The surface covered by the binder was a patchwork of proline-rich loops, short stretches of strand and helical turns, with exposed aromatic side chains and charges at the edges. It belonged to a thioesterase domain-containing protein from Leotiomycetes fungi, and the binder was a 66-residue minibinder that met it with two helices.

Target sequence: MPASQPPDDLVHFRAIPWCAELLSSPEYVLTSTFSRHPKPRNEDSLFAHTLNSAHTIPHIQSLYRRPTPPETFVSELLTLVTLSTGLNGGPDALHGGIIATLMDDVKGLLLTVNTTDAGEPLSASAVTARMEVRFERRVPTPGTYVVGARCTRREGRKIWLEGWIMDGEGRRCASSESLWVFVKARL

Starting binder: MMTKEELIIELRIIQRIFNLFLRIEIKRIKKSKKTGKAKKYIKLLKEREELYIENMAEALRRYLSK

Predicted structure:
Amino acid sequence: MPASQPPDDLVHFRAIPWCAELLSSPEYVLTSTFSRHPKPRNEDSLFAHTLNSAHTIPHIQSLYRRPTPPETFVSELLTLVTLSTGLNGGPDALHGGIIATLMDDVKGLLLTVNTTDAGEPLSASAVTARMEVRFERRVPTPGTYVVGARCTRREGRKIWLEGWIMDGEGRRCASSESLWVFVKARL
Amino acid sequence: MMTKEELIIELRIIQRIFNLFLRIEIKRIKKSKKTGKAKKYIKLLKEREELYIENMAEALRRYLSK
């Protein structure tokens, strides 16, 4: 828990008009941001502890796109983030490594909300094999952004994911493509 | 307008995600017995139950509305 307790994440984002619009969209369902949950053996400590402060990422909220029936696989997840200046690379701008980290986290969250028949999150048995990042616009800080991930292809032990960061005006600030590989094939 | 099949699928996804949350919290509860932070974990559990209930209620409201 941060030393100072910020407002509830939903209260915070609902006070921002473009975030409130996204949160009320019938296409999306609110969900837990599982990387914010402390876990044994320091799993997810980066987002649950290190980047969980007023000076880093004070607010975060995830939502997934409703699959089109009969599909049950969630192919898209969005995370709203408010980013503070403790994440800066250059003056008043988000560090490029954090840009990559945010998109990698949301790709992991997307895999997390999808489980095997045994109830294991897909993220538990897969690792990032490759990640390409395009830095397309500066990401000023402090600021509020949406980070998205979408599964574009699943084949055998491989999952291809794309990611993006968009601002409140719908402008893409960064994009990413990743290949994730399952250590055990359980799909 | 939401169909019955769409409602069932949405409820299954919501339940799947809540079951994941429960698995995580059971592991934390076992470890936390040594730390004495029960109040923090009860608060977190209540917050996640509320989200699950709200998602279920919203799915039902969408199914029952025109």

All structures were predicted, and every verdict on binding was computed from them rather than measured. Each variant was built on the reference, the best design up to that point, and compared with it. Below, mutated residues are the binder's, and the residues they touch are the target's.

The first variant was Glu10Trp/Arg16Phe. On the first helix, Glu10 formed a salt bridge with Arg66, while Arg16 hydrogen-bonded to Asn114 and the backbone of Thr72 and Val113. With these mutations in place, the target was predicted to be engaged far worse than by the reference. No reliable binding mode emerged, perhaps because neither aromatic ring could replace those polar links.

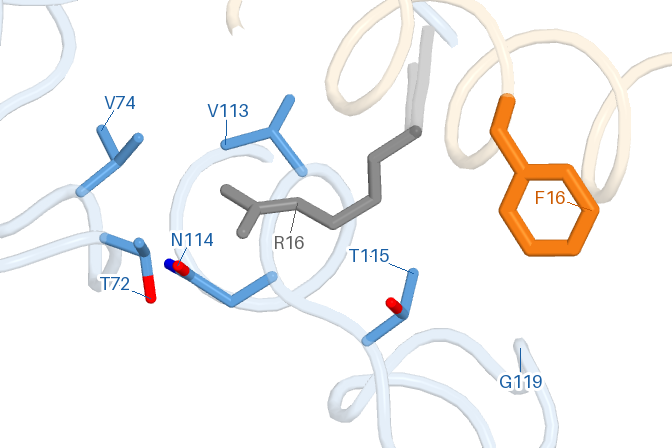
Arg16Phe laid onto the reference pose near target Thr72, Val113 and Asn114, with the old side chain gray, the new one orange and target residues blue. Each close-up shows one of several predicted models, with close polar atoms joined by dashes; the text goes by what most predictions agree on, which may be fewer bonds.

In Ile9Leu/Ile14Trp, the original Ile9 rested on Pro69 and Pro70, and Ile14 grazed Tyr64. With this pair, predicted binding weakened sharply. The binder could not be placed with confidence. Leucine's different branching or tryptophan's bulk may have spoiled the fit.

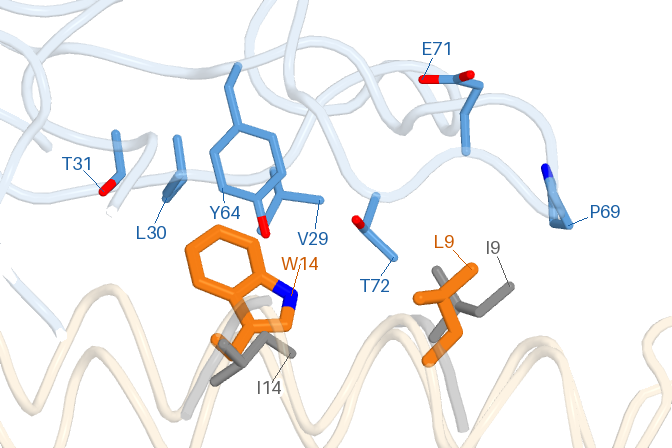
Ile9Leu and Ile14Trp laid onto the reference pose near target Tyr64 and Pro69.

Glu10Gln/Ile17Glu altered the partner of Arg66 and an isoleucine nestled among Phe34, Tyr64 and Val113. Set against the reference, this variant was a much weaker binder in the prediction. Its position was uncertain, but neutralizing a salt bridge and putting a carboxylate in a hydrophobic patch were both plausible costs.

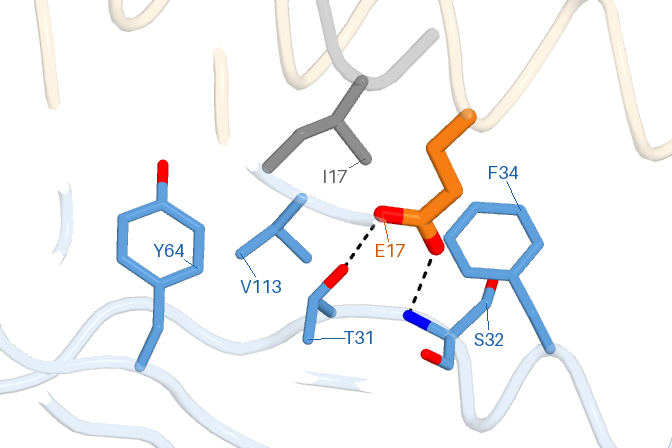
Ile17Glu with target Phe34, Tyr64 and Val113.

Ile9Leu/Asn55His combined the proline-facing position with one on the second helix, where Asn55 touched Val29 and hydrogen-bonded to the Leu30 backbone. Assessed against the target, it showed a large loss in predicted affinity, again without a dependable pose. Both variants containing Leu9 had fared badly, casting suspicion on it, though it was never tried alone.

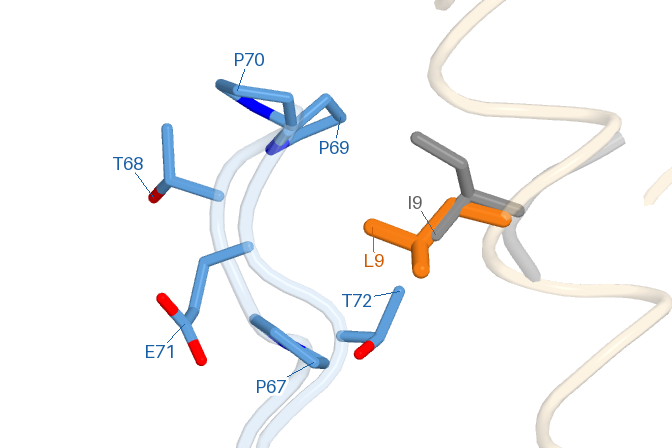
Ile9Leu beside target Pro69 and Pro70.

Leu51Met/Glu58Ala changed two residues of the second helix: Leu51 lay against Thr31, and Glu58 only brushed Arg66. With these in place, the modelled target was engaged far better than by the reference. Met51 reached Leu30 as well as Thr31, and Ala58 made no lasting contact. The binder's Tyr52 gained a hydrogen bond to the target's Ser32 backbone, while its Arg28 lost one to Pro38. Flexible methionine may have fitted the strand more closely, although the mutations could not be separated. This variant became the reference.

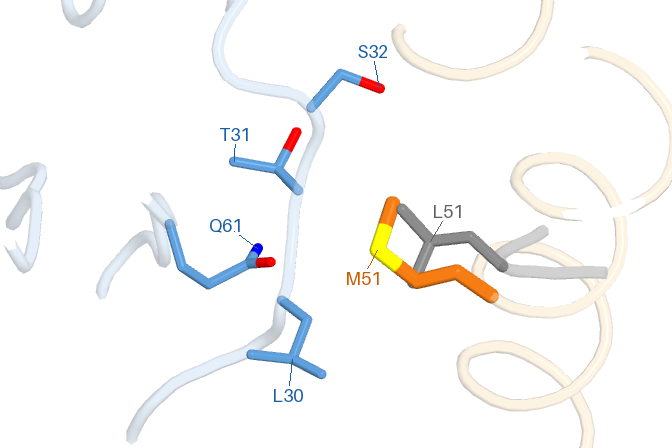
Leu51Met with target Leu30, Thr31 and Ser32.

Next came Arg28Met/Arg48Glu. Arg28 leaned on Pro38, and Arg48 now hydrogen-bonded to His37. With the two mutations, computed binding improved. Met28 spread along Pro38, Lys39 and Pro40, while Glu48 hydrogen-bonded to Ser32 and lay against His37. A nonpolar chain probably suited the proline rings, and removing two positive charges may have helped near the target's lysine. Both mutations were carried into the new reference.

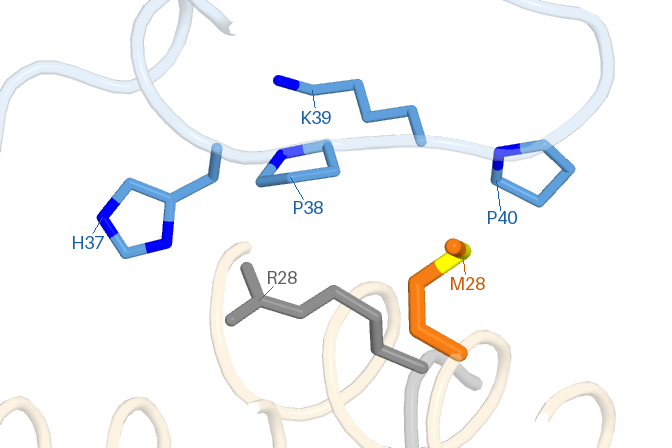
Arg28Met along target Pro38, Lys39 and Pro40.

In Ile17His/Glu25Lys, the outgoing Ile17 contacted Tyr64 and Val113, and Glu25 hydrogen-bonded to His37. Compared with the reference, the variant was predicted to be a far weaker binder. Lys25 still bonded to His37, but His17 lost Tyr64. Together with the earlier glutamate, this suggested that position 17 tolerated polar groups poorly.

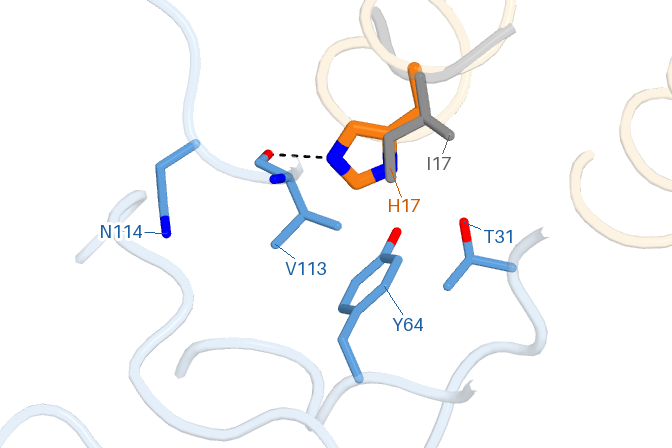
Ile17His near target Tyr64 and Val113.

Ile14Val/Met28Ala shortened one side chain at the fringe of Tyr64 and another spanning Pro38 to Pro40. The result was a large loss in computed affinity. Val14 skimmed Tyr64 as before, whereas Ala28 scarcely reached Pro38, so uncovering the loop seemed the likelier cause.

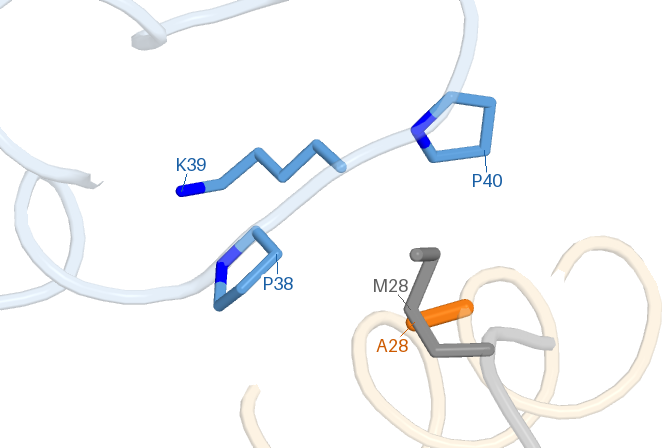
Met28Ala facing target Pro38, Lys39 and Pro40.

Glu6Gln/Phe21Ile involved Glu6, which sat against Pro69, and Phe21, which covered Ser32, Thr33, Phe34 and His37. With these in place, the target was expected to be engaged about as well as by the reference. Gln6 kept the proline contact, and Ile21 kept all but Thr33. Neither the charge nor the ring appeared essential, but the reference stayed.

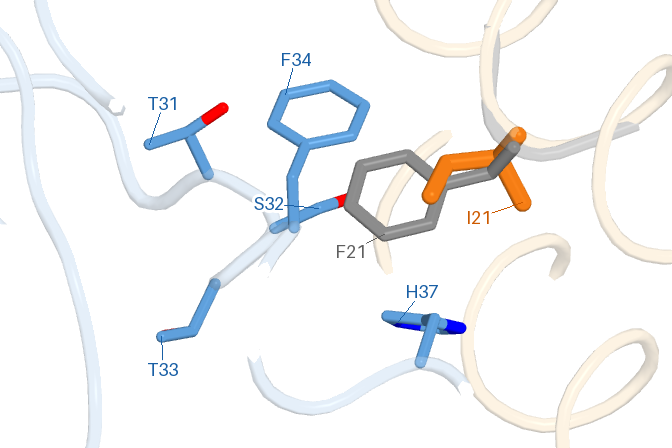
Phe21Ile with target Ser32, Phe34 and His37.

Phe21Ile/Met28Glu replaced the same ring along with the methionine on the Pro38 to Pro40 loop. With this pairing, predicted binding weakened. Ile21 made the same contacts as in the preceding variant, while Glu28 only skirted the loop. Even with the target's Lys39 nearby, a carboxylate was apparently a poor substitute for nonpolar surface.

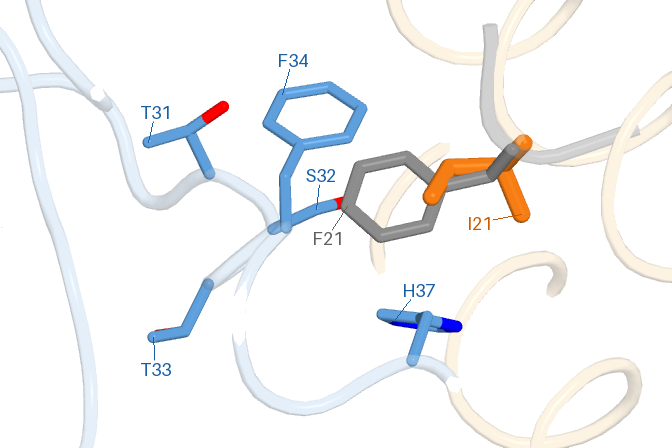
Phe21Ile, in the variant with Met28Glu, near target Phe34 and His37.

In Ile14Val/Tyr41Arg, Ile14 had been marginal to Tyr64, and Tyr41 on the second helix had rested against Pro38. The variant was a roughly equivalent binder to the reference in the model, and was not adopted. Val14 and Arg41 touched those residues only lightly. Valine's apparent harmlessness here pointed further to Ala28 as the cause of the earlier loss.

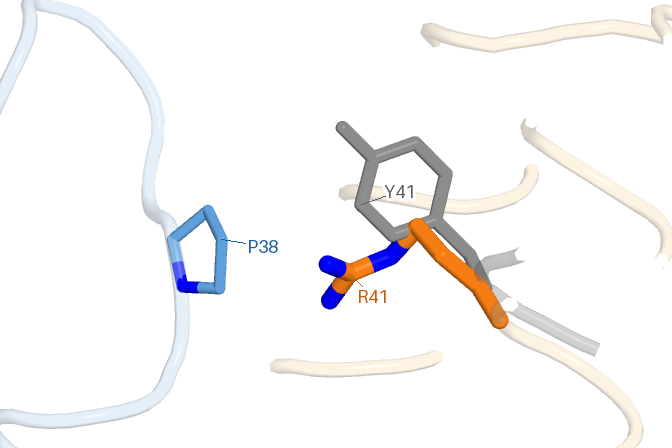
Tyr41Arg beside target Pro38.

Ile24Ser/Lys31Arg changed an isoleucine touching Phe34 and Lys39 and a lysine lying on Pro40. The prediction showed essentially no change in affinity, leaving the reference in place. Ser24 retained only Phe34, and Arg31 retained Pro40. Position 24 thus seemed less dependent on hydrophobic bulk than position 17.

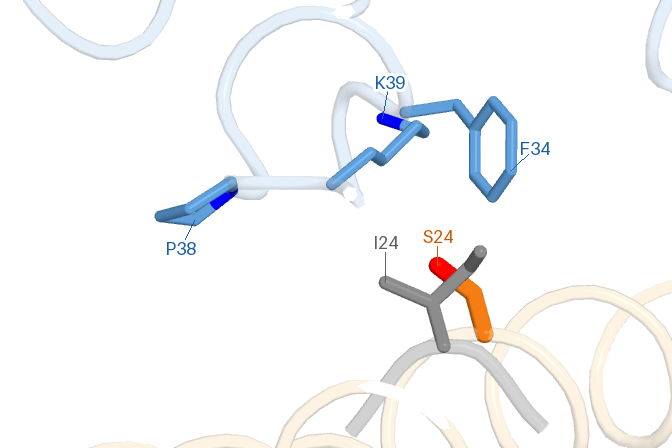
Ile24Ser near target Phe34 and Lys39.

For Glu5Gly/Lys31Leu, the old residues were Glu5, just within reach of Pro70, and Lys31, on Pro40. With both replaced, modelled engagement matched that of the reference, which was retained. Gly5 had no persistent partner, and Leu31 still met Pro40. Lysine, arginine and leucine all offer aliphatic carbons, which may be all that this contact required.

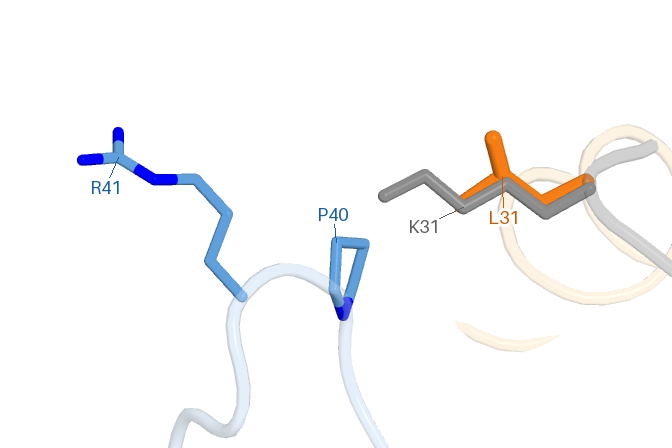
Lys31Leu with target Pro40 and Arg41.

Glu10Arg/Leu20Met altered the salt bridge to Arg66 and a leucine set against Thr112 and Pro121. With these mutations, computed binding weakened greatly. Met20 kept both neighbours and added Phe34, but Arg10 brought a positive charge close to Arg66. Repulsion in place of attraction was the likelier explanation, in keeping with both earlier variants that removed this acid.

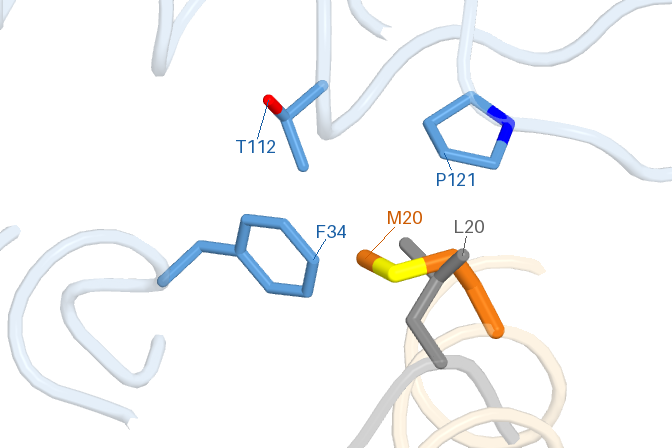
Leu20Met among target Phe34, Thr112 and Pro121.

In Ile14Tyr/Glu48Asp, the original Ile14 hardly met Tyr64, while Glu48 bonded to Ser32 and leaned on His37. Set against the reference, this was a weaker predicted binder. Tyr14 reached Val29 and hydrogen-bonded to Arg66, and Asp48 bonded to both Ser32 and His37. The binder's Asn55 lost its contact with the target's Val29, hinting at crowding by the tyrosine, but the contacts did not clearly explain the decline.

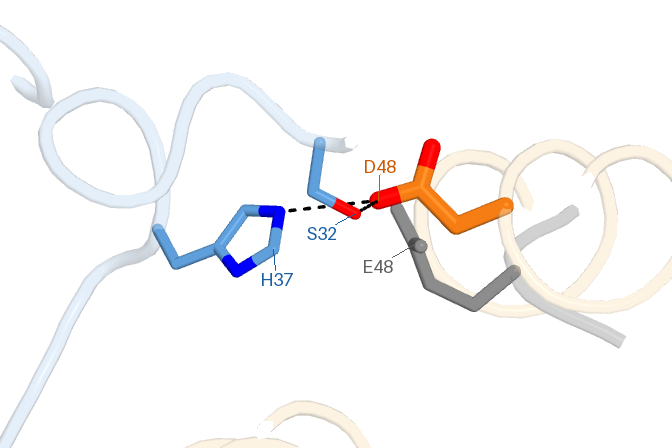
Glu48Asp with target Ser32 and His37.

Glu10Asp/Phe21Ile shortened the acid paired with Arg66 and replaced the ring covering Ser32 to Phe34 and His37. Assessed against the target, it showed a gain in predicted affinity. Asp10 preserved the salt bridge, and Ile21 touched Ser32, Phe34 and His37. The binder's Ile17 regained the target's Phe34, and its Arg23 paired with Glu120, but both changes had also appeared in the other Ile21 variants without benefit. The shorter acid, alone or together with Ile21, therefore probably made the difference. This variant became the reference.

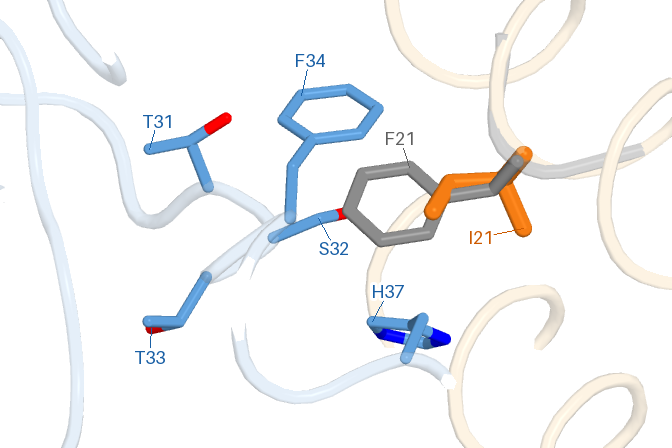
Phe21Ile, in the variant with Glu10Asp, against target Ser32, Phe34 and His37.

The best design overall carried Glu10Asp/Phe21Ile/Arg28Met/Arg48Glu/Leu51Met/Glu58Ala. It had a confidently modelled interface and was predicted to bind far better than the starting design.

Final binder: MMTKEELIIDLRIIQRIFNLILRIEIKMIKKSKKTGKAKKYIKLLKEEEEMYIENMAAALRRYLSK

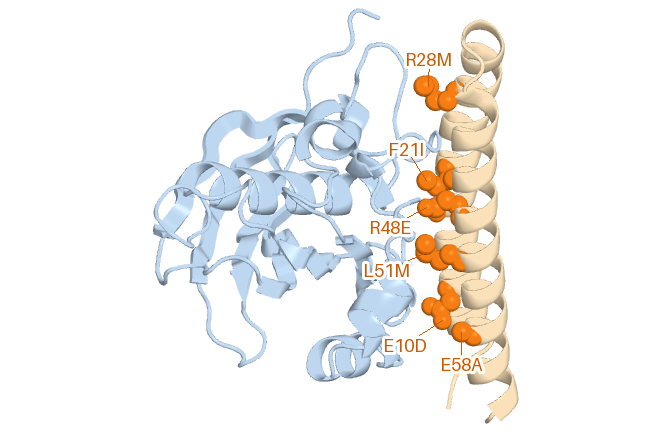
The whole final complex, with the target pale blue, the binder pale orange and the side chains that differ from the start as orange spheres.

The predictions favored a hydrophobic centre with polar anchors around it, although paired mutations left each individual assignment an inference. On the binder's first helix, that meant an acid at position 10, preferably aspartate, for the target's Arg66, and isoleucine at 17 against Phe34, Tyr64 and Val113. Position 21 accepted isoleucine or phenylalanine, while 28 did best with a long nonpolar chain along Pro38 to Pro40. On the second helix, the favored design placed methionine at 51 against Leu30 and Thr31, glutamate at 48 by Ser32 and His37, and alanine at 58. The binder's Ile9, Arg16 and Asn55 seemed worth keeping, whereas positions 5, 6, 24, 31 and 41 tolerated the changes tried. The predictions argued against losing or reversing the charge at 10, polar groups at 17, large aromatics at 14, and a small or acidic residue at 28.